The target is a cupin domain-containing protein from Alicyclobacillus.

Target sequence: MAKLVKTADLAWEPTNVEGIAGKSLIQFAEGTAKLIRLEPGARYPNHQHPKRTEYAYVLSGNAILTVGDEELEATVGDFLMFPTDTPHALANRSDGDAVLFVGAVYHSDTDH

Starting nanobody, numbered sequentially: QVQLVESGGGSVQAGGSLRLSCAASGNTDILYAMGWFRQGPGKEREGVASINIVTGRTYYTDSVKGRFTISQDNAKNTIYLQMNSLKPEDTAMYFCAGDDDWLTIAFRVSAYKYWGRGTQVTVSS

Structure prediction before any mutation:
């Protein structure tokens, strides 16, 4: 069954991180998808997810991604994957908003 | 696999205070976000306050800013909601919620995977 979501019609909602807003697209037990918007200076500190793999795609602006010991500048069209056991962080050090698509998949052999 | 249990609800006169607790048990290492939601008579469930378990940052809806404080005790896997200057419109069933996404949309009900059964708060005039 096909479902169309016109994300321009969704409102940006606050997240649990200052300076980062979100639009929820998918929220299933098996995985999630959302858009996030980082205001200039927004930062989510280093963290990791033991039972899920996250991935991101830059839709506009620039973001600085820290994955393990590497610091990567991601720009429009870049795709990033964050394995479950690798610490990562996200920051917008530019003067404009950054918008990313962020998805996650959960590993199937664990209790939920 | 994560269980959330609220306590601390009750009846109080307007202007009074209550403190809610939400204890998390089970596989609590996966939690990155927790928060409080409420549902008043004839109303939809709405967000009240949330906390990022990792960073400790908090967020509040406008109607409770300055009156309510969310906090955590990591040693007990527990969050609290201190409710001061209570008003009759704060009357609601209060629910604890949790999520395992590192970035959770703070007050969207569908963004949270884990829920408690709720605790009733009644504020009389």

All structures and outcomes here are computed predictions, untested by experiment.

## Round 1: Trp102Glu, Ala106Val, Ser110Asp

In the binder's CDR3, Trp102 contacts target Tyr44, His47, His49 and Glu54. Ala106 meets target Pro14 and Thr15, and Ser110 grazes target Gln27. Basically, the trio pushes predicted binding upward, and it becomes the running best.

Glu102 forms a salt bridge with target Arg52, though it sits near the like-charged Glu54. Val106 keeps a backbone hydrogen bond to Pro14 and extends to target Asn16, while Asp110's backbone hydrogen-bonds to Gln27. This round cannot apportion the credit.

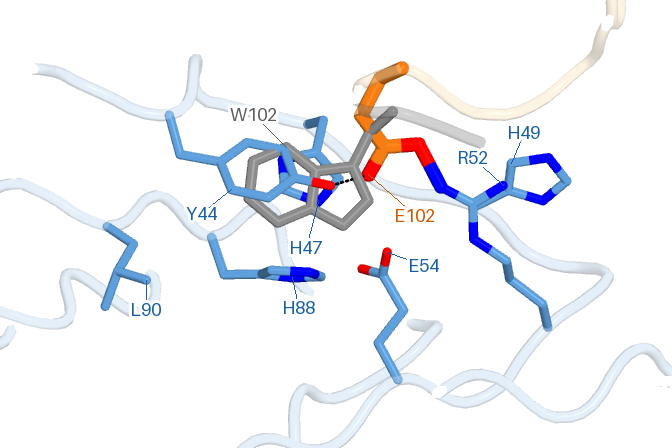
Trp102Glu, with the old side chain gray, the new one orange, and target residues including Tyr44, His47, His49, Arg52 and Glu54 blue. Dashes in these pictures mark polar contacts in a single prediction; the text follows the consensus of the predictions, so the two can differ.

## Round 2: Asp110Ser

Binder Asp110, which leans on target Gln27, reverts to serine. Looking at Asp110Ser, the predicted binding verdict is neutral, so aspartate stays. Serine only brushes target Ser24 and Gln27, suggesting that round 1's gain comes from positions 102, 106 or both.

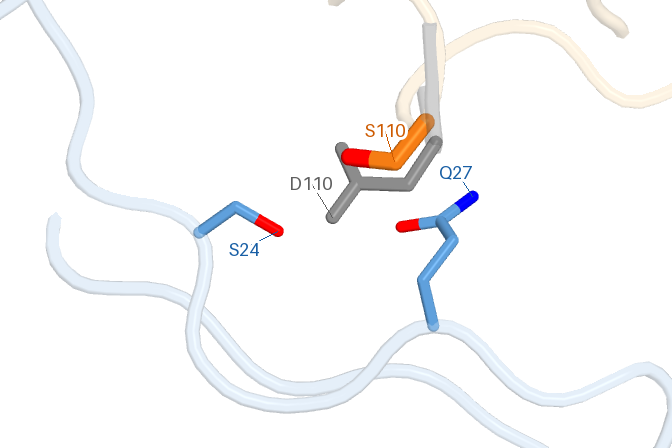
Asp110Ser near target Ser24 and Gln27.

## Round 3: Arg57Tyr

Arg57, in the binder's CDR2, makes a salt bridge with target Glu18. The tyrosine variant is predicted to associate much more readily than the running best, and replaces it. Tyr57 lies along target Asn16, Val17 and Glu18. A broad ring covering this loop is probably worth more than a flexible charge pair that competes with water.

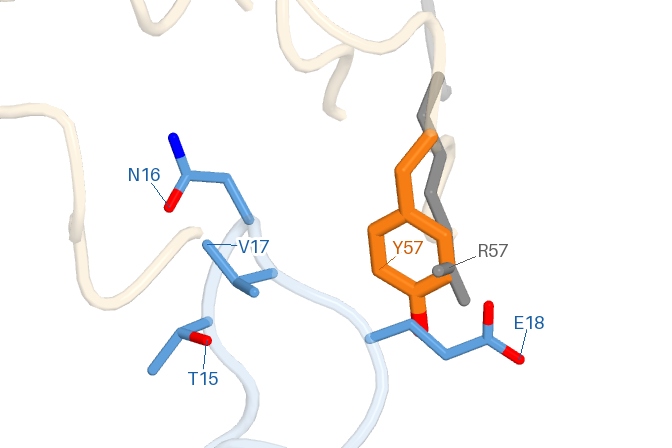
Arg57Tyr beside target Thr15 through Glu18.

## Round 4: Arg108Val

Binder Arg108, in CDR3, rests against target Glu13 and Ser24, pairing its charge with Glu13. Basically, Arg108Val pushes predicted binding downward and is dropped. Valine makes no lasting target contact, presumably lacking both the reach and the charge.

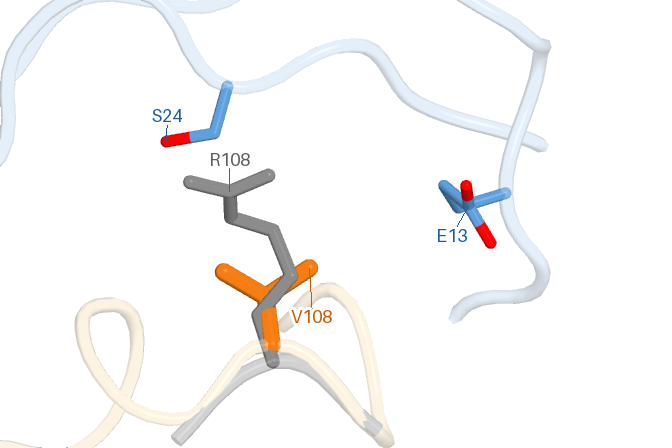
Arg108Val with target Glu13 and Ser24.

## Round 5: Asp100Ser

Binder Asp100, also in CDR3, hydrogen-bonds to target Tyr106. Looking at Asp100Ser, the computed binding verdict is neutral, and Asp100 remains. Serine just skims target Arg52, and binder Lys113 also loses its hydrogen bond to Tyr106, so these bonds seem dispensable.

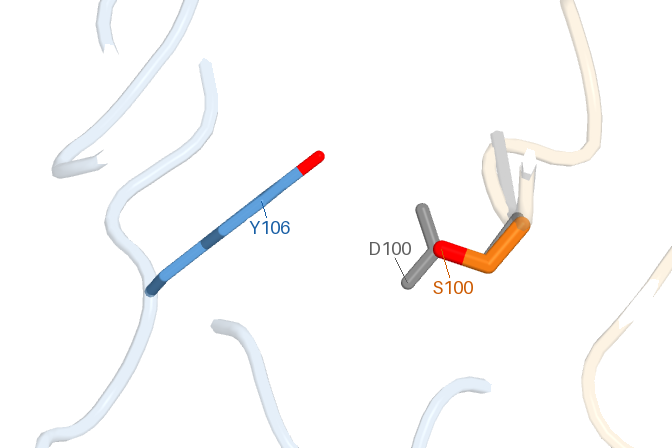
Asp100Ser near target Tyr106.

## Round 6: Tyr57Leu, Tyr59Pro, Asp100Ile

Binder Tyr57 covers target Asn16 through Glu18, its CDR2 neighbor Tyr59 touches target Pro14, and Asp100 bonds to target Tyr106. This triple variant is expected to associate less readily than the running best and is set aside.

Leu57 keeps Asn16 and Val17 but misses Glu18, Pro59 only grazes target Thr15, and Ile100 has no stable partner. Losing two rings along the target loop is a plausible cause, though no change is isolated.

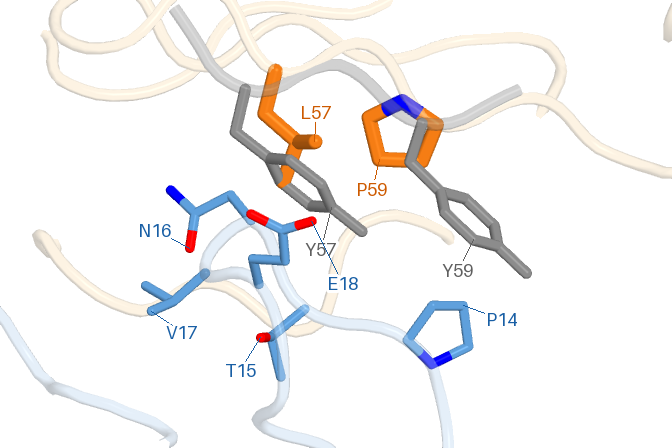
Tyr57Leu and Tyr59Pro along target Pro14 through Glu18.

## Round 7: Glu102Thr

Binder Glu102 sits among target Tyr44, His47 and His49, salt-bridged to Arg52 and close to Glu54. Basically, Glu102Thr leaves predicted binding where it is, so glutamate stays. Threonine hydrogen-bonds to Tyr44 and still touches His47. It gives up the salt bridge but escapes Glu54's repulsion, and these effects may roughly cancel.

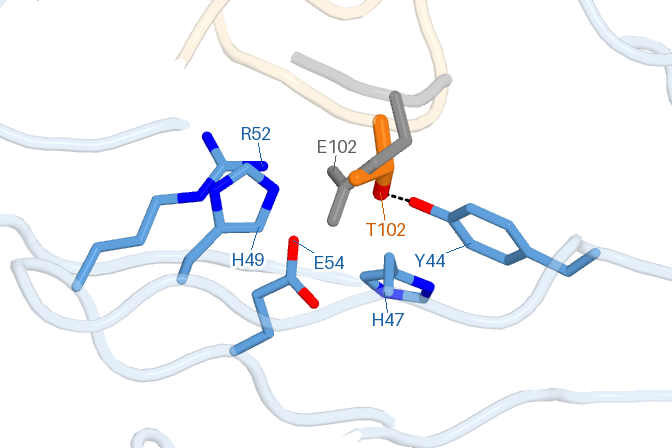
Glu102Thr among target Tyr44, His47, His49, Arg52 and Glu54.

## Round 8: Ala33Thr

Ala33, in the binder's CDR1, scarcely reaches target Asn16. Looking at Ala33Thr, the predicted binding verdict is favorable, making this the running best. Threonine nestles against Asn16 and hydrogen-bonds to it. A small hydroxyl-bearing side chain likely suits that amide, and the gain comes despite binder Asp100 and Lys113 losing their bonds to target Tyr106.

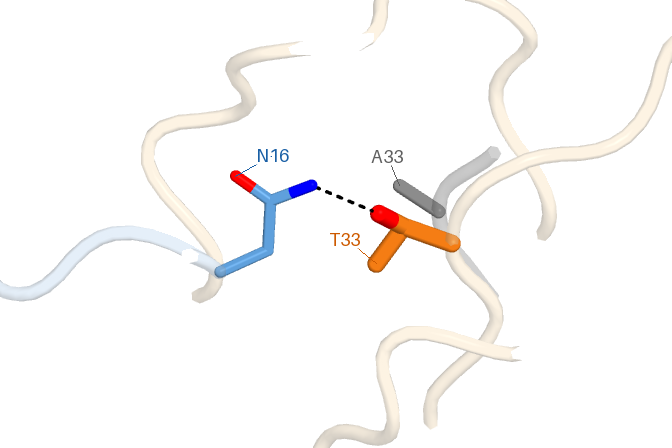
Ala33Thr beside target Asn16.

## Round 9: Tyr57Ile

Binder Tyr57 spans target Asn16, Val17 and Glu18. The isoleucine variant is predicted to associate less readily than the running best and is not kept. Ile57 manages only a glancing contact with Glu18. Hydrophobicity alone seems insufficient without the ring's length and flat face.

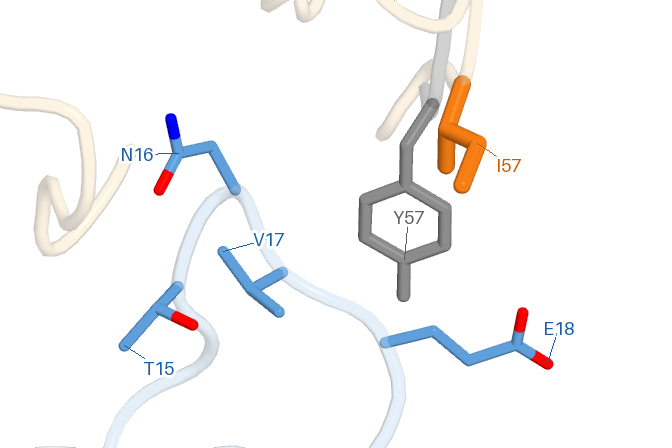
Tyr57Ile beside target Thr15 through Glu18.

## Round 10: Val54Arg

Binder Val54, in CDR2, has no persistent target contact. Basically, Val54Arg makes no real difference to modelled binding, and valine stays. Arginine finds no partner either, so this position probably lies outside the interface.

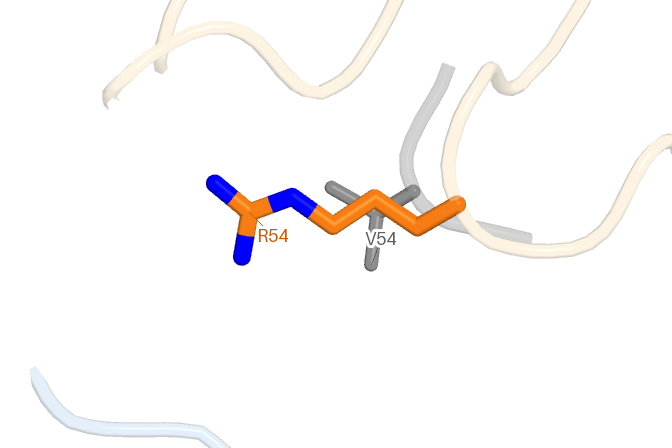
Val54Arg, with no target residue close enough to draw.

## Round 11: Tyr57Arg

Binder Tyr57, lying across target Asn16 through Glu18, returns to its starting identity. Looking at Tyr57Arg, the predicted binding verdict is strongly unfavorable, so tyrosine stays. Arginine regains the Glu18 salt bridge but leaves Asn16 and Val17. This mirrors round 3 and supports the idea that covering the loop matters more than pairing with its charge.

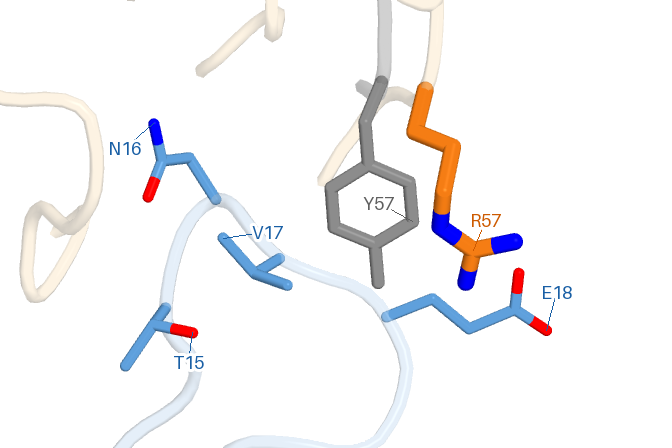
Tyr57Arg next to target Thr15 through Glu18.

## Round 12: Ile53Thr

Binder Ile53, in CDR2, makes no regular contact with the target. The threonine variant is expected to associate about as readily as the running best, which stands. Thr53 stays clear of the target too, so its hydroxyl apparently adds nothing to the interface.

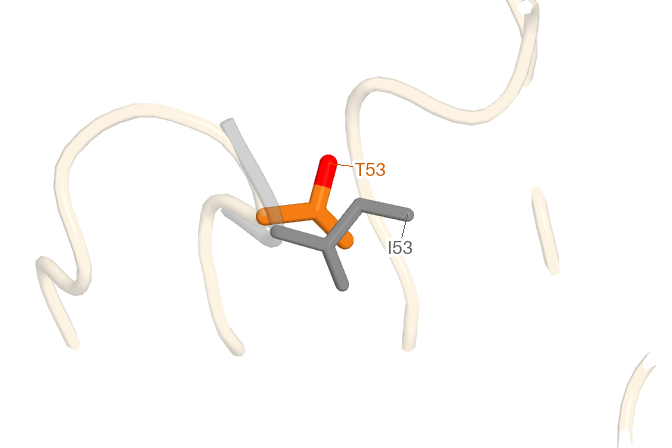
Ile53Thr, with no target residue near enough to show.

## Round 13: Thr33Leu

Binder Thr33 touches and hydrogen-bonds to target Asn16. Basically, Thr33Leu pushes predicted binding sharply downward and is discarded. Leucine still touches Asn16 but loses the hydrogen bond, and binder Tyr57 comes off target Asn16 and Val17. Since alanine also lacks that bond, the size of the drop suggests that leucine's bulk additionally disturbs the neighboring fit.

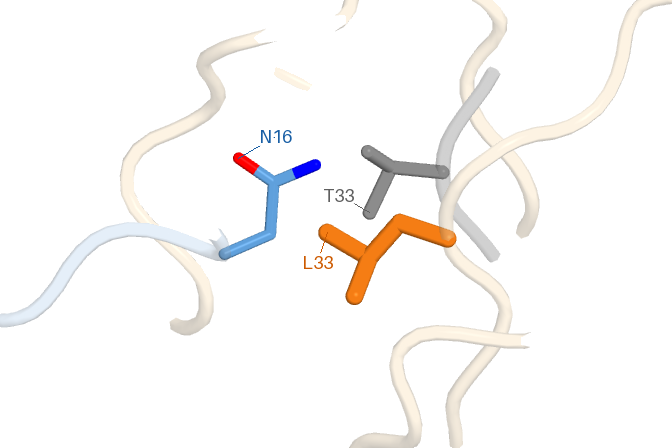
Thr33Leu beside target Asn16.

## Round 14: Ala111Ser

Binder Ala111, in CDR3, lightly brushes target Gln27. Looking at Ala111Ser, the computed binding verdict is neutral, and alanine remains. Serine's contact is just as faint, as you might expect at the edge of an interface.

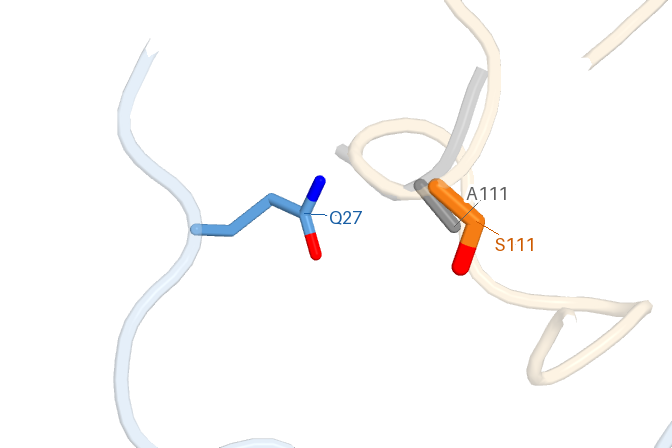
Ala111Ser near target Gln27.

## Round 15: Tyr57Arg, Tyr59Asp, Leu103Asn

Binder Tyr57 and Tyr59 line the target's Pro14 to Glu18 loop. Leu103, in CDR3, tucks among target Thr15, Val17, Ile20, Ile36 and Tyr44, with its backbone bonded to Lys34. The triple variant is predicted to associate far less readily than the running best and is not carried forward.

Asn103 keeps the backbone bond and hydrogen-bonds to Tyr44 but loses the other four contacts. Asp59 hardly reaches Thr15, while Arg57 here touches Asn16 through Glu18. An amide probably suits Leu103's largely hydrophobic pocket poorly, but Tyr57Arg alone already causes a large predicted loss, so the cost of Leu103Asn is unknown.

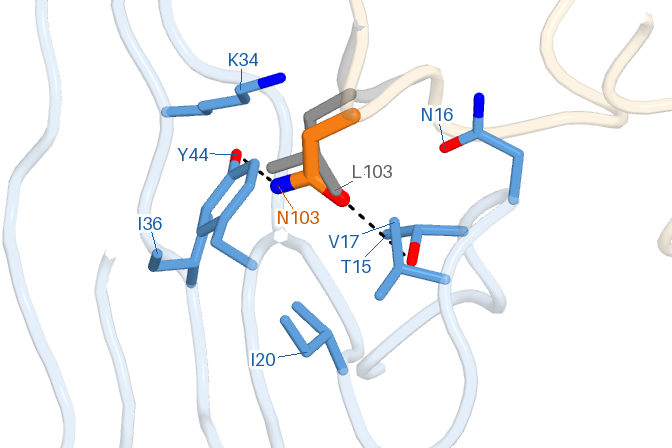
Leu103Asn among target residues including Thr15, Val17, Ile20, Lys34, Ile36 and Tyr44.

## Round 16: Arg108Gly

Binder Arg108 contacts target Ser24 and salt-bridges to Glu13. Basically, Arg108Gly pushes predicted binding downward, so arginine stays. Like valine, glycine loses both contacts, suggesting that the arginine's absence is what hurts in each case.

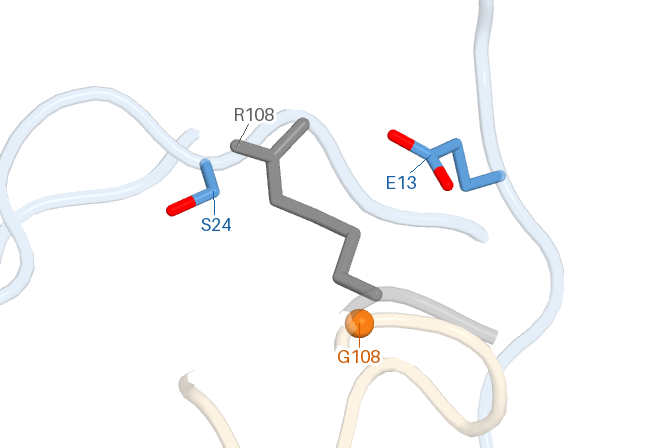
Arg108Gly with target Glu13 and Ser24.

## What the predictions favor

The overall best is the round 8 design, carrying Ala33Thr, Arg57Tyr, Trp102Glu, Ala106Val and Ser110Asp. Its interface is modelled with confidence, and its predicted binding is far better than the starting nanobody's.

Final sequence: QVQLVESGGGSVQAGGSLRLSCAASGNTDILYTMGWFRQGPGKEREGVASINIVTGYTYYTDSVKGRFTISQDNAKNTIYLQMNSLKPEDTAMYFCAGDDDELTIVFRVDAYKYWGRGTQVTVSS

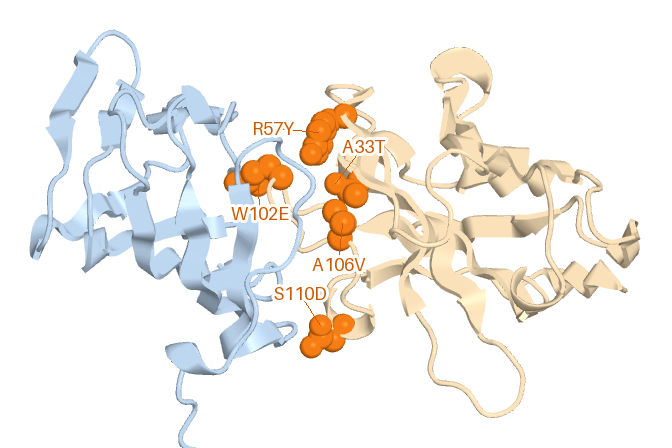
The final complex, with the target pale blue, the binder pale orange and the changed side chains as orange spheres.

The predictions favor a close fit around the target's Glu13 to Glu18 loop. The clearest binder preferences are tyrosine at 57 to cover Asn16 through Glu18, a small hydrogen-bonding threonine at 33 for Asn16, and arginine at 108 for Glu13.

In the binder's CDR3, Leu103 fills a hydrophobic pocket, Ile105 lies against target Glu13 and Gly22 through Ser24, and Thr104 and Val106 pair their backbones with the loop. These look worth keeping, as does Tyr59 against target Pro14, though none is tested alone. Binder position 102 accepts glutamate or threonine, while 53, 54, 100, 110 and 111 tolerate the single changes tried.

The predictions argue against arginine or isoleucine at binder position 57, a bulky nonpolar residue at 33, and short, uncharged residues at 108.